# Substitutions in a nanobody designed against a PqqD family protein

The target, a PqqD family protein from Chitinophagaceae (possibly one domain of it): MSYQFNAKDVLVTQLGEEGVAFNSATNEYFSLNETSYKILKGIENNTPVEDIIQQLEAEYDISTEECSQAVHNIIRTFIEKKLVVEA

The starting nanobody (VHH): QVQLQESGGGLVQAGGSLRLSCAASGGFSSFKVIAWFRQAPGKAREFAAGIRSRSGKTDYEDSVKGRFTISRDNAKNTMYLQMNSLKPEDTAVYYCAAASKPIMSTRILEEFIDYWGKGTQVTVSS

Computed backbone of the complex, before any changes:
């Protein structure tokens, strides 16, 4: 499944290694920890999800299965918050 | 229930060395991360050294890097912290710590730890 960043409505601001996303359509702010920020920026930069998973599993020294499950759970939250849409 | 028990703390002169040990009642194989945290007087408990169990990758807080070495002996179910070139600012209660869940972070923070030892006092005199 492919994902696209909601560039129409969403602004991401970097705060060190973390970030904040603002969705102007819903008038909501969302805190992004280090991991969620990296994932959202990857999607904004059109990085395939499989490549995002590989980068994170290497950085955190976790299994592909554990990393994939966590990444997809975070993306599900992004879709629920309308930061990302399924293509 | 897993119990962690530290030993090896004590009083040592600046420049000296100590080796801390931590025994886990069920061994360390079930943990994703094993680590040492320390709490200096009047300060928050902070990460000192850790091992990520999958690869054995080690990580150290900047102020101890090059002086402290974390290791494990799986046959003895024991984790060690070798502390060399000790300084008065290393005075703290040292805690054995473990996380049973994967850590989705480059940092090993207290919030990720779900098993703690009772701590062992290390005092470094000037």
């Amino acid at each position: 499944m492919s994902y696209q960043f909601n560039a129409k409505d969403v602004l991401v601001t970097q705060l060190g290694e973390e970030g904040v996303a603002f969705n102007s359509a819903t008038n909501e702010y969302f805190s992004l920890n280090e991991t969620s920020y990296k994932i959202l920026k990857g999607i904004e930069n059109n990085t395939p999800v499989e490549d995002i998973i590989q980068q994170l599993e290497a950085e955190y020294d976790i299994s592909t299965e554990e990393c994939s499950q966590a990444v997809h759970n975070i993306i599900r939250t992004f879709i629920e918050k309308k930061l990302v849409v399924e293509a | 229930q897993v119990q962690l028990q530290e030993s090896g703390g004590g009083l040592v002169q600046a420049g000296g060395s100590l080796r801390l040990s931590c025994a886990a009642s069920g061994g360390f194989s079930s943990f994703k991360v094993i680590a040492w945290f320390r709490q200096a007087p009047g300060k928050a408990r902070e990460f000192a050294a850790g091992i990520r169990s999958r690869s054995g990758k080690t990580d150290y807080e900047d102020s101890v890097k090059g002086r402290f070495t974390i290791s494990r002996d799986n046959a003895k179910n024991t984790m060690y912290l070798q502390m060399n070139s000790l300084k008065p600012e290393d005075t703290a209660v040292y805690y054995c710590a473990a996380a049973s869940k994967p850590i989705m972070s480059t940092r090993i923070l207290e919030e990720f730890i779900d098993y703690w030892g009772k701590g062992t006092q290390v005092t470094v005199s000037s």

The site was an acidic patch spanning the target's helical residues Glu34, Thr35 and Glu66 and the loop around Asp61 and Ile62. The binder's CDR2 lay against Tyr60 to Ser63, CDR3 reached Glu34, Thr35 and the side chains of Tyr60, Ile62 and Ala70, and Lys32 in CDR1 formed a salt bridge with Glu66. Numbering is sequential along each chain, not an antibody scheme.

All structures and outcomes here were computed from models of the interface, not measured. Each variant was compared with its parent, the best design up to that point.

## P102V

P102V left the ranking about the same. The binder's Pro102, in CDR3, rested against the target's Ile62 and Glu66, and valine touched the same residues. A similarly sized nonpolar side chain apparently did the same job, and the parent kept proline.

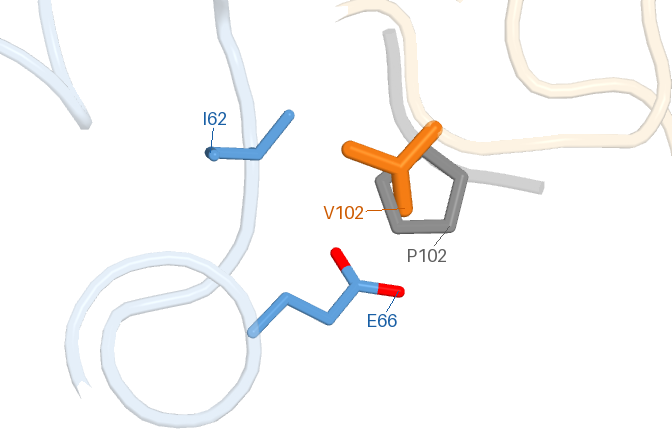
P102V beside target Ile62 and Glu66, with the old side chain in gray, the new one in orange and target residues in blue, as in the other close-ups. The close-ups each come from a single predicted structure, whose polar contacts are dashed; only those that persist from model to model count as bonds in the text.

## K57R

K57R was predicted to bind better. Lys57 in the binder's CDR2 only grazed the target's Glu59, whereas arginine hydrogen-bonded to that residue's backbone. The guanidinium group reaches farther and offers more donors, which probably let it find the carbonyl while keeping a positive charge near the acidic surface. This variant became the parent.

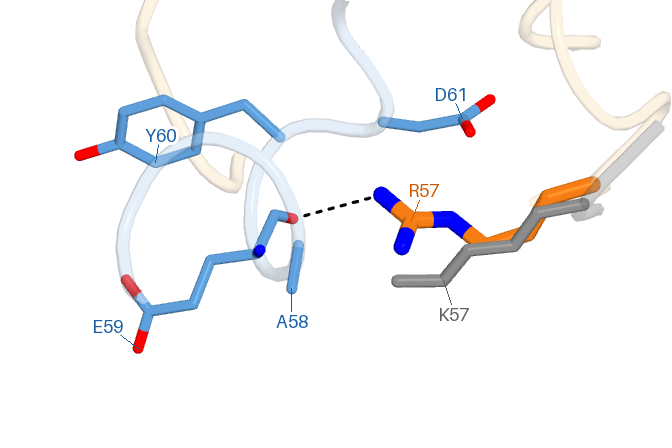
K57R with target Ala58, Glu59, Tyr60 and Asp61.

## S55H

S55H made no appreciable difference to predicted affinity. Ser55 in CDR2 hydrogen-bonded to the target's Asp61 through both backbone and side chain. Histidine preserved that arrangement and also leaned against Asp61, as did the binder's Arg57. The extra contact brought no clear benefit, so serine stayed.

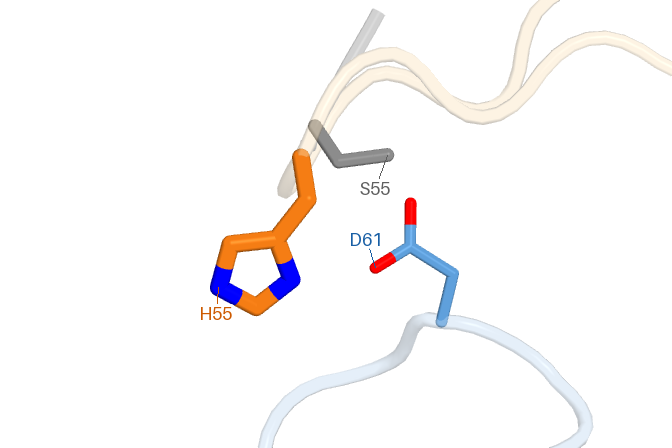
S55H next to target Asp61.

## R52S

R52S ranked worse. The binder's Arg52, also in CDR2, had hydrogen-bonded to the backbone of the target's Tyr60 and lain against Asp61. With serine, the nanobody adopted a different pose, in which Ser52 bonded to the target's Glu18. The long arginine likely helped hold the original orientation, and it was retained.

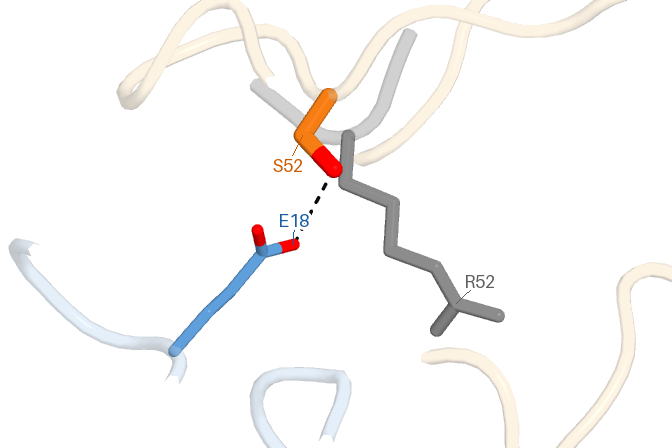
R52S near target Glu18, with the old binder laid onto the new pose.

## T106S

T106S was expected to help. Thr106 in CDR3 made backbone and side-chain hydrogen bonds to the target's Glu34 and pressed against Glu34 and Tyr60. Serine kept the hydrogen bonding but lost the packing. Threonine's methyl group may have crowded this spot, although the contacts alone did not explain the gain. Ser106 was carried forward alongside Arg57.

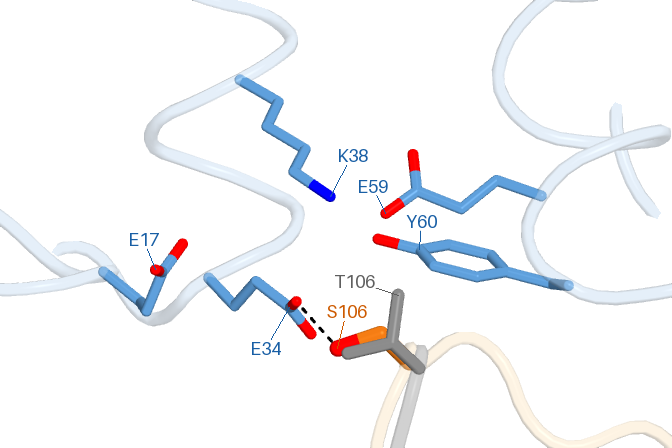
T106S with target Glu17, Glu34, Lys38, Glu59 and Tyr60.

## M104F

M104F ranked level with the parent. The binder's Met104 sat among the target's Tyr60, Ile62, Cys67 and Ala70, with its backbone hydrogen-bonded to Thr35. Phenylalanine kept that bond and most of those neighbors, exchanging Cys67 for Glu66. This largely hydrophobic patch seemed to accept either side chain, and methionine remained in the parent.

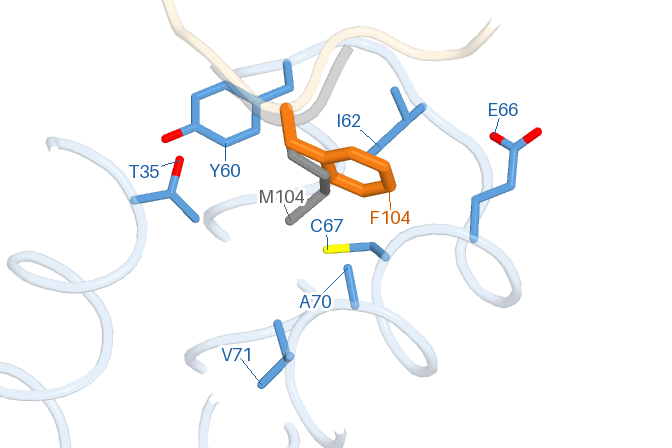
M104F among target Thr35, Tyr60, Ile62, Glu66, Cys67, Ala70 and Val71.

## S105R

S105R was predicted to bind far worse. Ser105 in CDR3 had hydrogen-bonded to the target's Glu34, and the arginine variant could not be placed reliably on the target. Charge complementarity evidently was not enough, and this parent may have been unable to accommodate a long side chain in place of the short hydroxyl. The substitution was dropped.

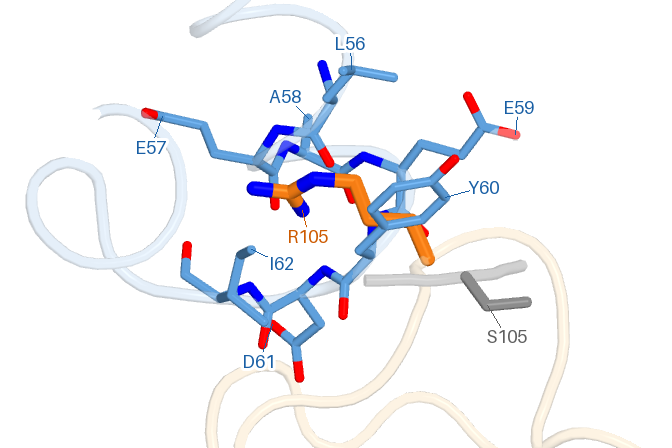
S105R laid onto the earlier design's pose, with target residues Leu56 through Ile62.

## S105D

S105D also ranked much worse and was discarded. No dependable binding mode emerged. Aspartate replaced a hydrogen-bond donor with a negative charge near the target's Glu34, so repulsion between carboxylates was a plausible cause.

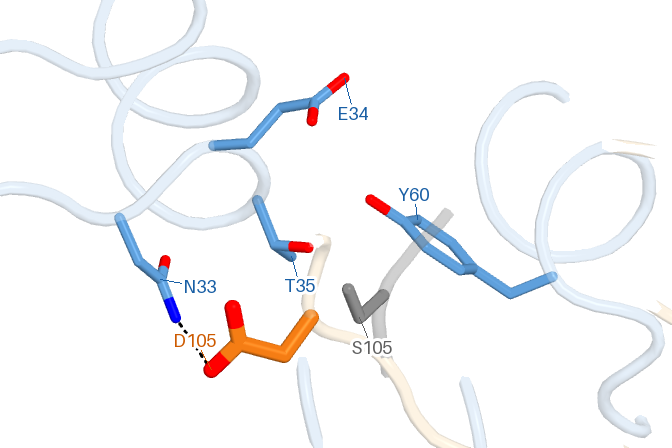
S105D with target Asn33, Glu34, Thr35 and Tyr60.

## S105Q

With S105Q, predicted affinity was lower. The binder's Gln105 hydrogen-bonded to the target's Thr35 instead of Glu34. A neutral amide was less disruptive here than either charged residue, but its new bond apparently did not make up for the old one. The parent kept serine.

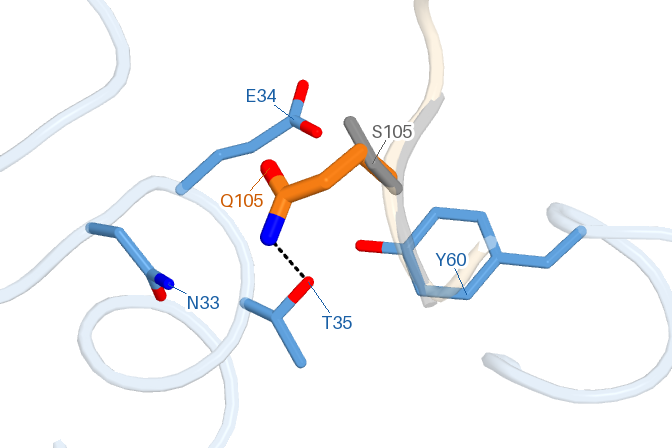
S105Q with target Asn33, Glu34, Thr35 and Tyr60.

## S55T + M104F + S105R

S55T + M104F + S105R ranked better and became the parent. In CDR2, Thr55 preserved serine's hydrogen bonding to the target's Asp61 and added packing against it. In CDR3, Phe104 again traded Cys67 for Glu66 while keeping the backbone bond to Thr35, and Arg105 lay against Asn33 in place of serine's bond to Glu34.

Unchanged binder residues gained contacts too. Arg54 formed a salt bridge with Asp61 and a hydrogen bond to the Ile62 backbone, and Arg57 settled against Asp61. Since M104F alone had been neutral and S105R alone very damaging, the substitutions seemed to depend on one another, perhaps through a small shift in how the loops were seated. This variant could not assign the credit to any one of them.

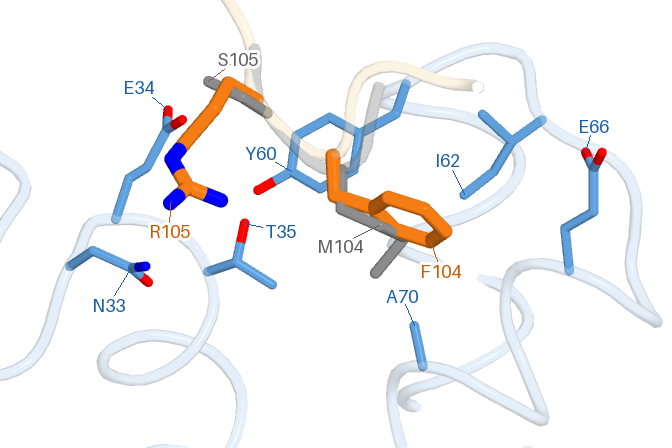
M104F and S105R with target Asn33, Glu34, Thr35, Tyr60, Ile62, Glu66 and Ala70.

## P102S

P102S was expected to hurt badly. The binder's Pro102 had covered the target's Ile62 and Glu66, and with serine the position of the nanobody became uncertain. Valine had been tolerated in an earlier parent, so the loss of nonpolar bulk was a likelier explanation than the loss of proline's ring alone. Proline stayed.

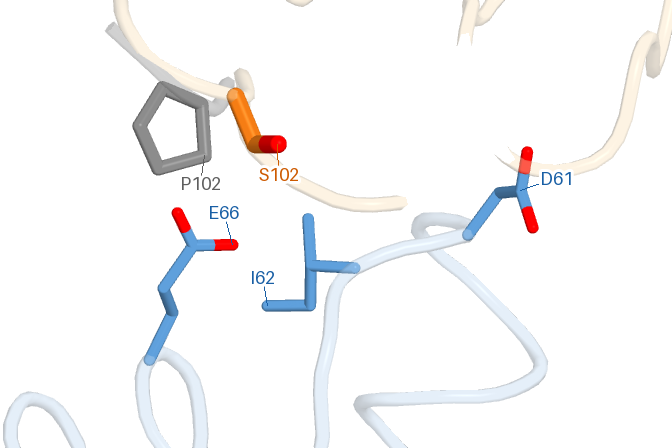
P102S laid onto the earlier design's pose, near target Asp61, Ile62 and Glu66.

## F104Y

Predicted affinity fell sharply with F104Y, which was not kept. The model gave no trustworthy complex. The binder's Phe104 had nestled among the target's Tyr60, Ile62, Glu66 and Ala70, and tyrosine added only a hydroxyl at the ring's tip. That group may have lacked room, or been costly to bury without a partner.

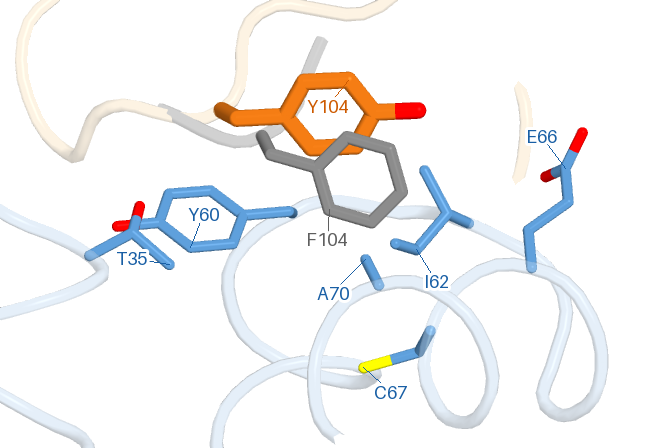
F104Y among target Thr35, Tyr60, Ile62, Glu66, Cys67 and Ala70.

## R52D + R54K + R105K

R52D + R54K + R105K ranked far below the parent and was set aside. In the parent, Arg52 had held the target's Tyr60 and Asp61, Arg54 had engaged Asp61 through Ser63, and Arg105 had touched Asn33. The variant had no convincing placement. Asp52 would bring a negative charge toward Asp61, while the lysines kept their charge but lacked arginine's flat, multi-donor head. Their separate effects could not be resolved.

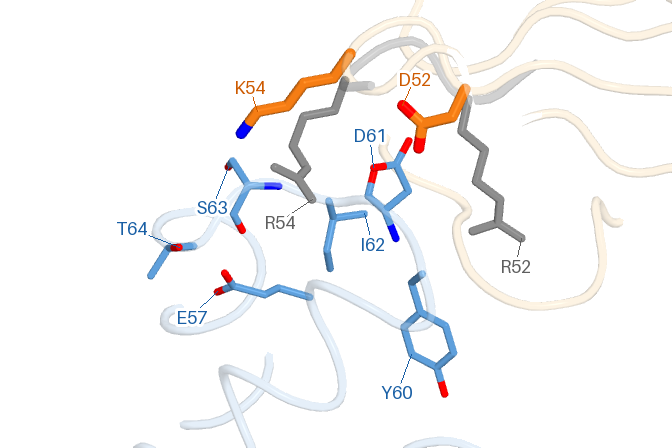
R54K and R52D laid onto the earlier design's pose, with target Glu57 and Tyr60 through Thr64.

## S106P

S106P was predicted to bind much worse. The binder's Ser106 had gripped the target's Glu34 through backbone and side chain, and the proline variant could not be positioned with confidence. Proline has neither a backbone NH nor a hydroxyl, so it probably removed the donors that serine and threonine both supplied. It may also have bent CDR3. Serine was retained.

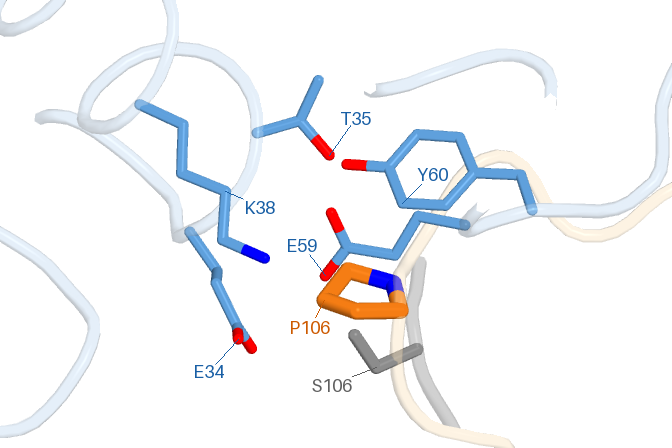
S106P with target Glu34, Thr35, Lys38, Glu59 and Tyr60.

## R105S

The reversion R105S ranked worse. Ser105 recovered its hydrogen bond to the target's Glu34, but the contact with Asn33 disappeared, and the binder's Arg57 no longer rested on Asp61. This isolated a contribution from Arg105, which stayed. Arginine was favored alongside Thr55 and Phe104, though strongly disfavored alongside Ser55 and Met104. The contacts did not fully account for that reversal.

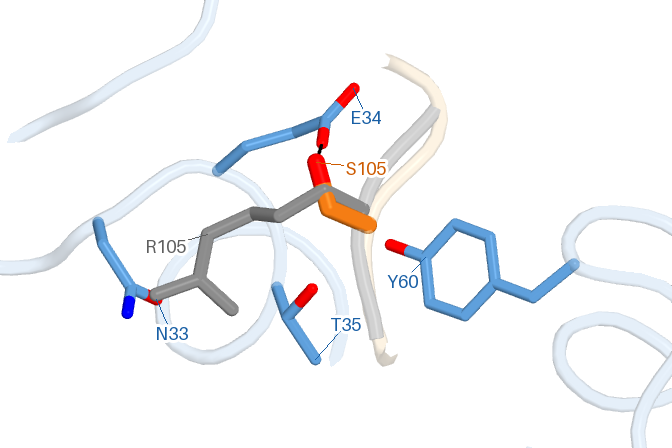
R105S with target Asn33, Glu34, Thr35 and Tyr60.

## R52N

R52N lowered predicted affinity substantially, so arginine remained. The binder's Arg52 had bonded to the target's Tyr60 backbone and lain along Tyr60 and Asp61, while asparagine left the binding mode undefined. Together with R52S, this suggested that a short polar side chain could not replace arginine's reach and positive charge.

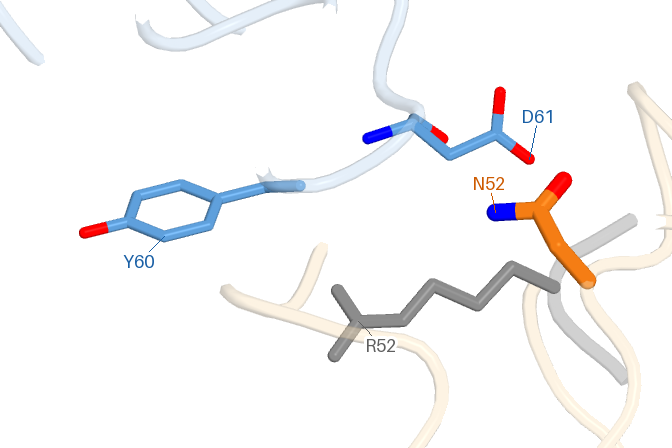
R52N laid onto the earlier design's pose, beside target Tyr60 and Asp61.

## F104I

F104I was expected to hurt. The binder's Ile104 kept the backbone bond to the target's Thr35 and still touched Tyr60 and Ala70, but it lost Ile62 and Glu66. Hydrophobicity alone seemed insufficient, as the shorter, branched side chain did not span the patch the way methionine and phenylalanine had. Phenylalanine was kept.

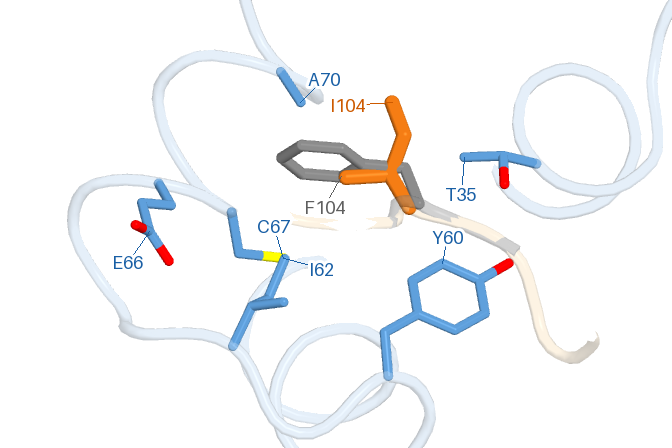
F104I among target Thr35, Tyr60, Ile62, Glu66, Cys67 and Ala70.

## R54Y + R105K + S106A

R54Y + R105K + S106A ranked far worse and was not carried forward. No reliable complex was predicted. Tyr54 could not reproduce arginine's salt bridge to the target's Asp61, Lys105 changed the group facing Asn33, and Ala106 lacked the hydroxyl that had bonded to Glu34. Any of these could have contributed, and none was tested alone.

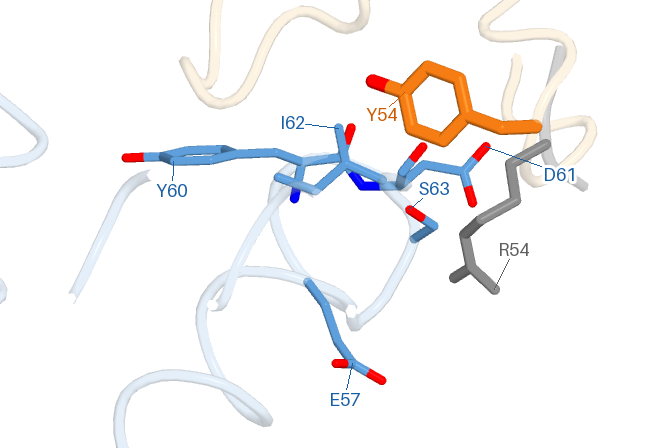
R54Y laid onto the earlier design's pose, with target Glu57 and Tyr60 through Ser63.

## The final design

The best design carried S55T + K57R + M104F + S105R + T106S. It ranked far better than the starting nanobody, with moderate confidence in its predicted interface.

Its sequence: QVQLQESGGGLVQAGGSLRLSCAASGGFSSFKVIAWFRQAPGKAREFAAGIRSRTGRTDYEDSVKGRFTISRDNAKNTMYLQMNSLKPEDTAVYYCAAASKPIFRSRILEEFIDYWGKGTQVTVSS

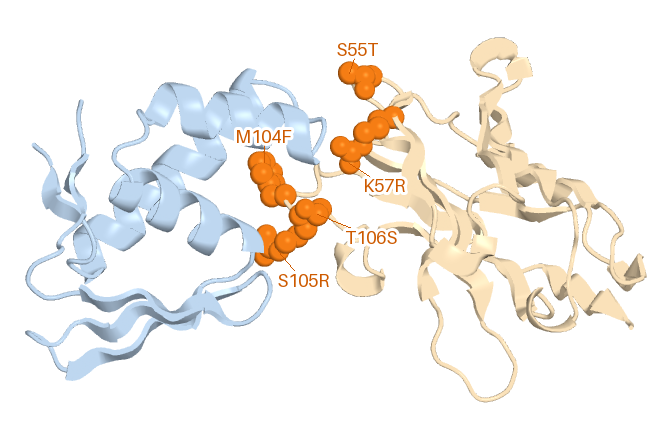
The final complex, with the target in pale blue, the binder in pale orange and side chains that differ from the start as orange spheres.

## What this target wants from a binder

The predictions favored a basic CDR2 along the target's Glu59 to Ser63 stretch. Arg52 and Arg57 reached the target's backbone, Arg54 paired with Asp61, and position 55 supplied a side chain that could hydrogen-bond to Asp61. Lys32 in CDR1 paired with Glu66, although it was never varied.

In CDR3, they favored a compact nonpolar residue at 102 over the target's Ile62, and a long or aromatic hydrophobe at 104 spanning Tyr60, Ile62 and Ala70. Position 106 did best with serine, offering both a backbone NH and a hydroxyl to Glu34. Position 105 depended on context, preferring arginine with Thr55 and Phe104 present and serine with Ser55 and Met104.

The changes to avoid, by these predictions, were short side chains at 52, serine at 102, tyrosine or isoleucine at 104, a negative charge at 105 and proline at 106.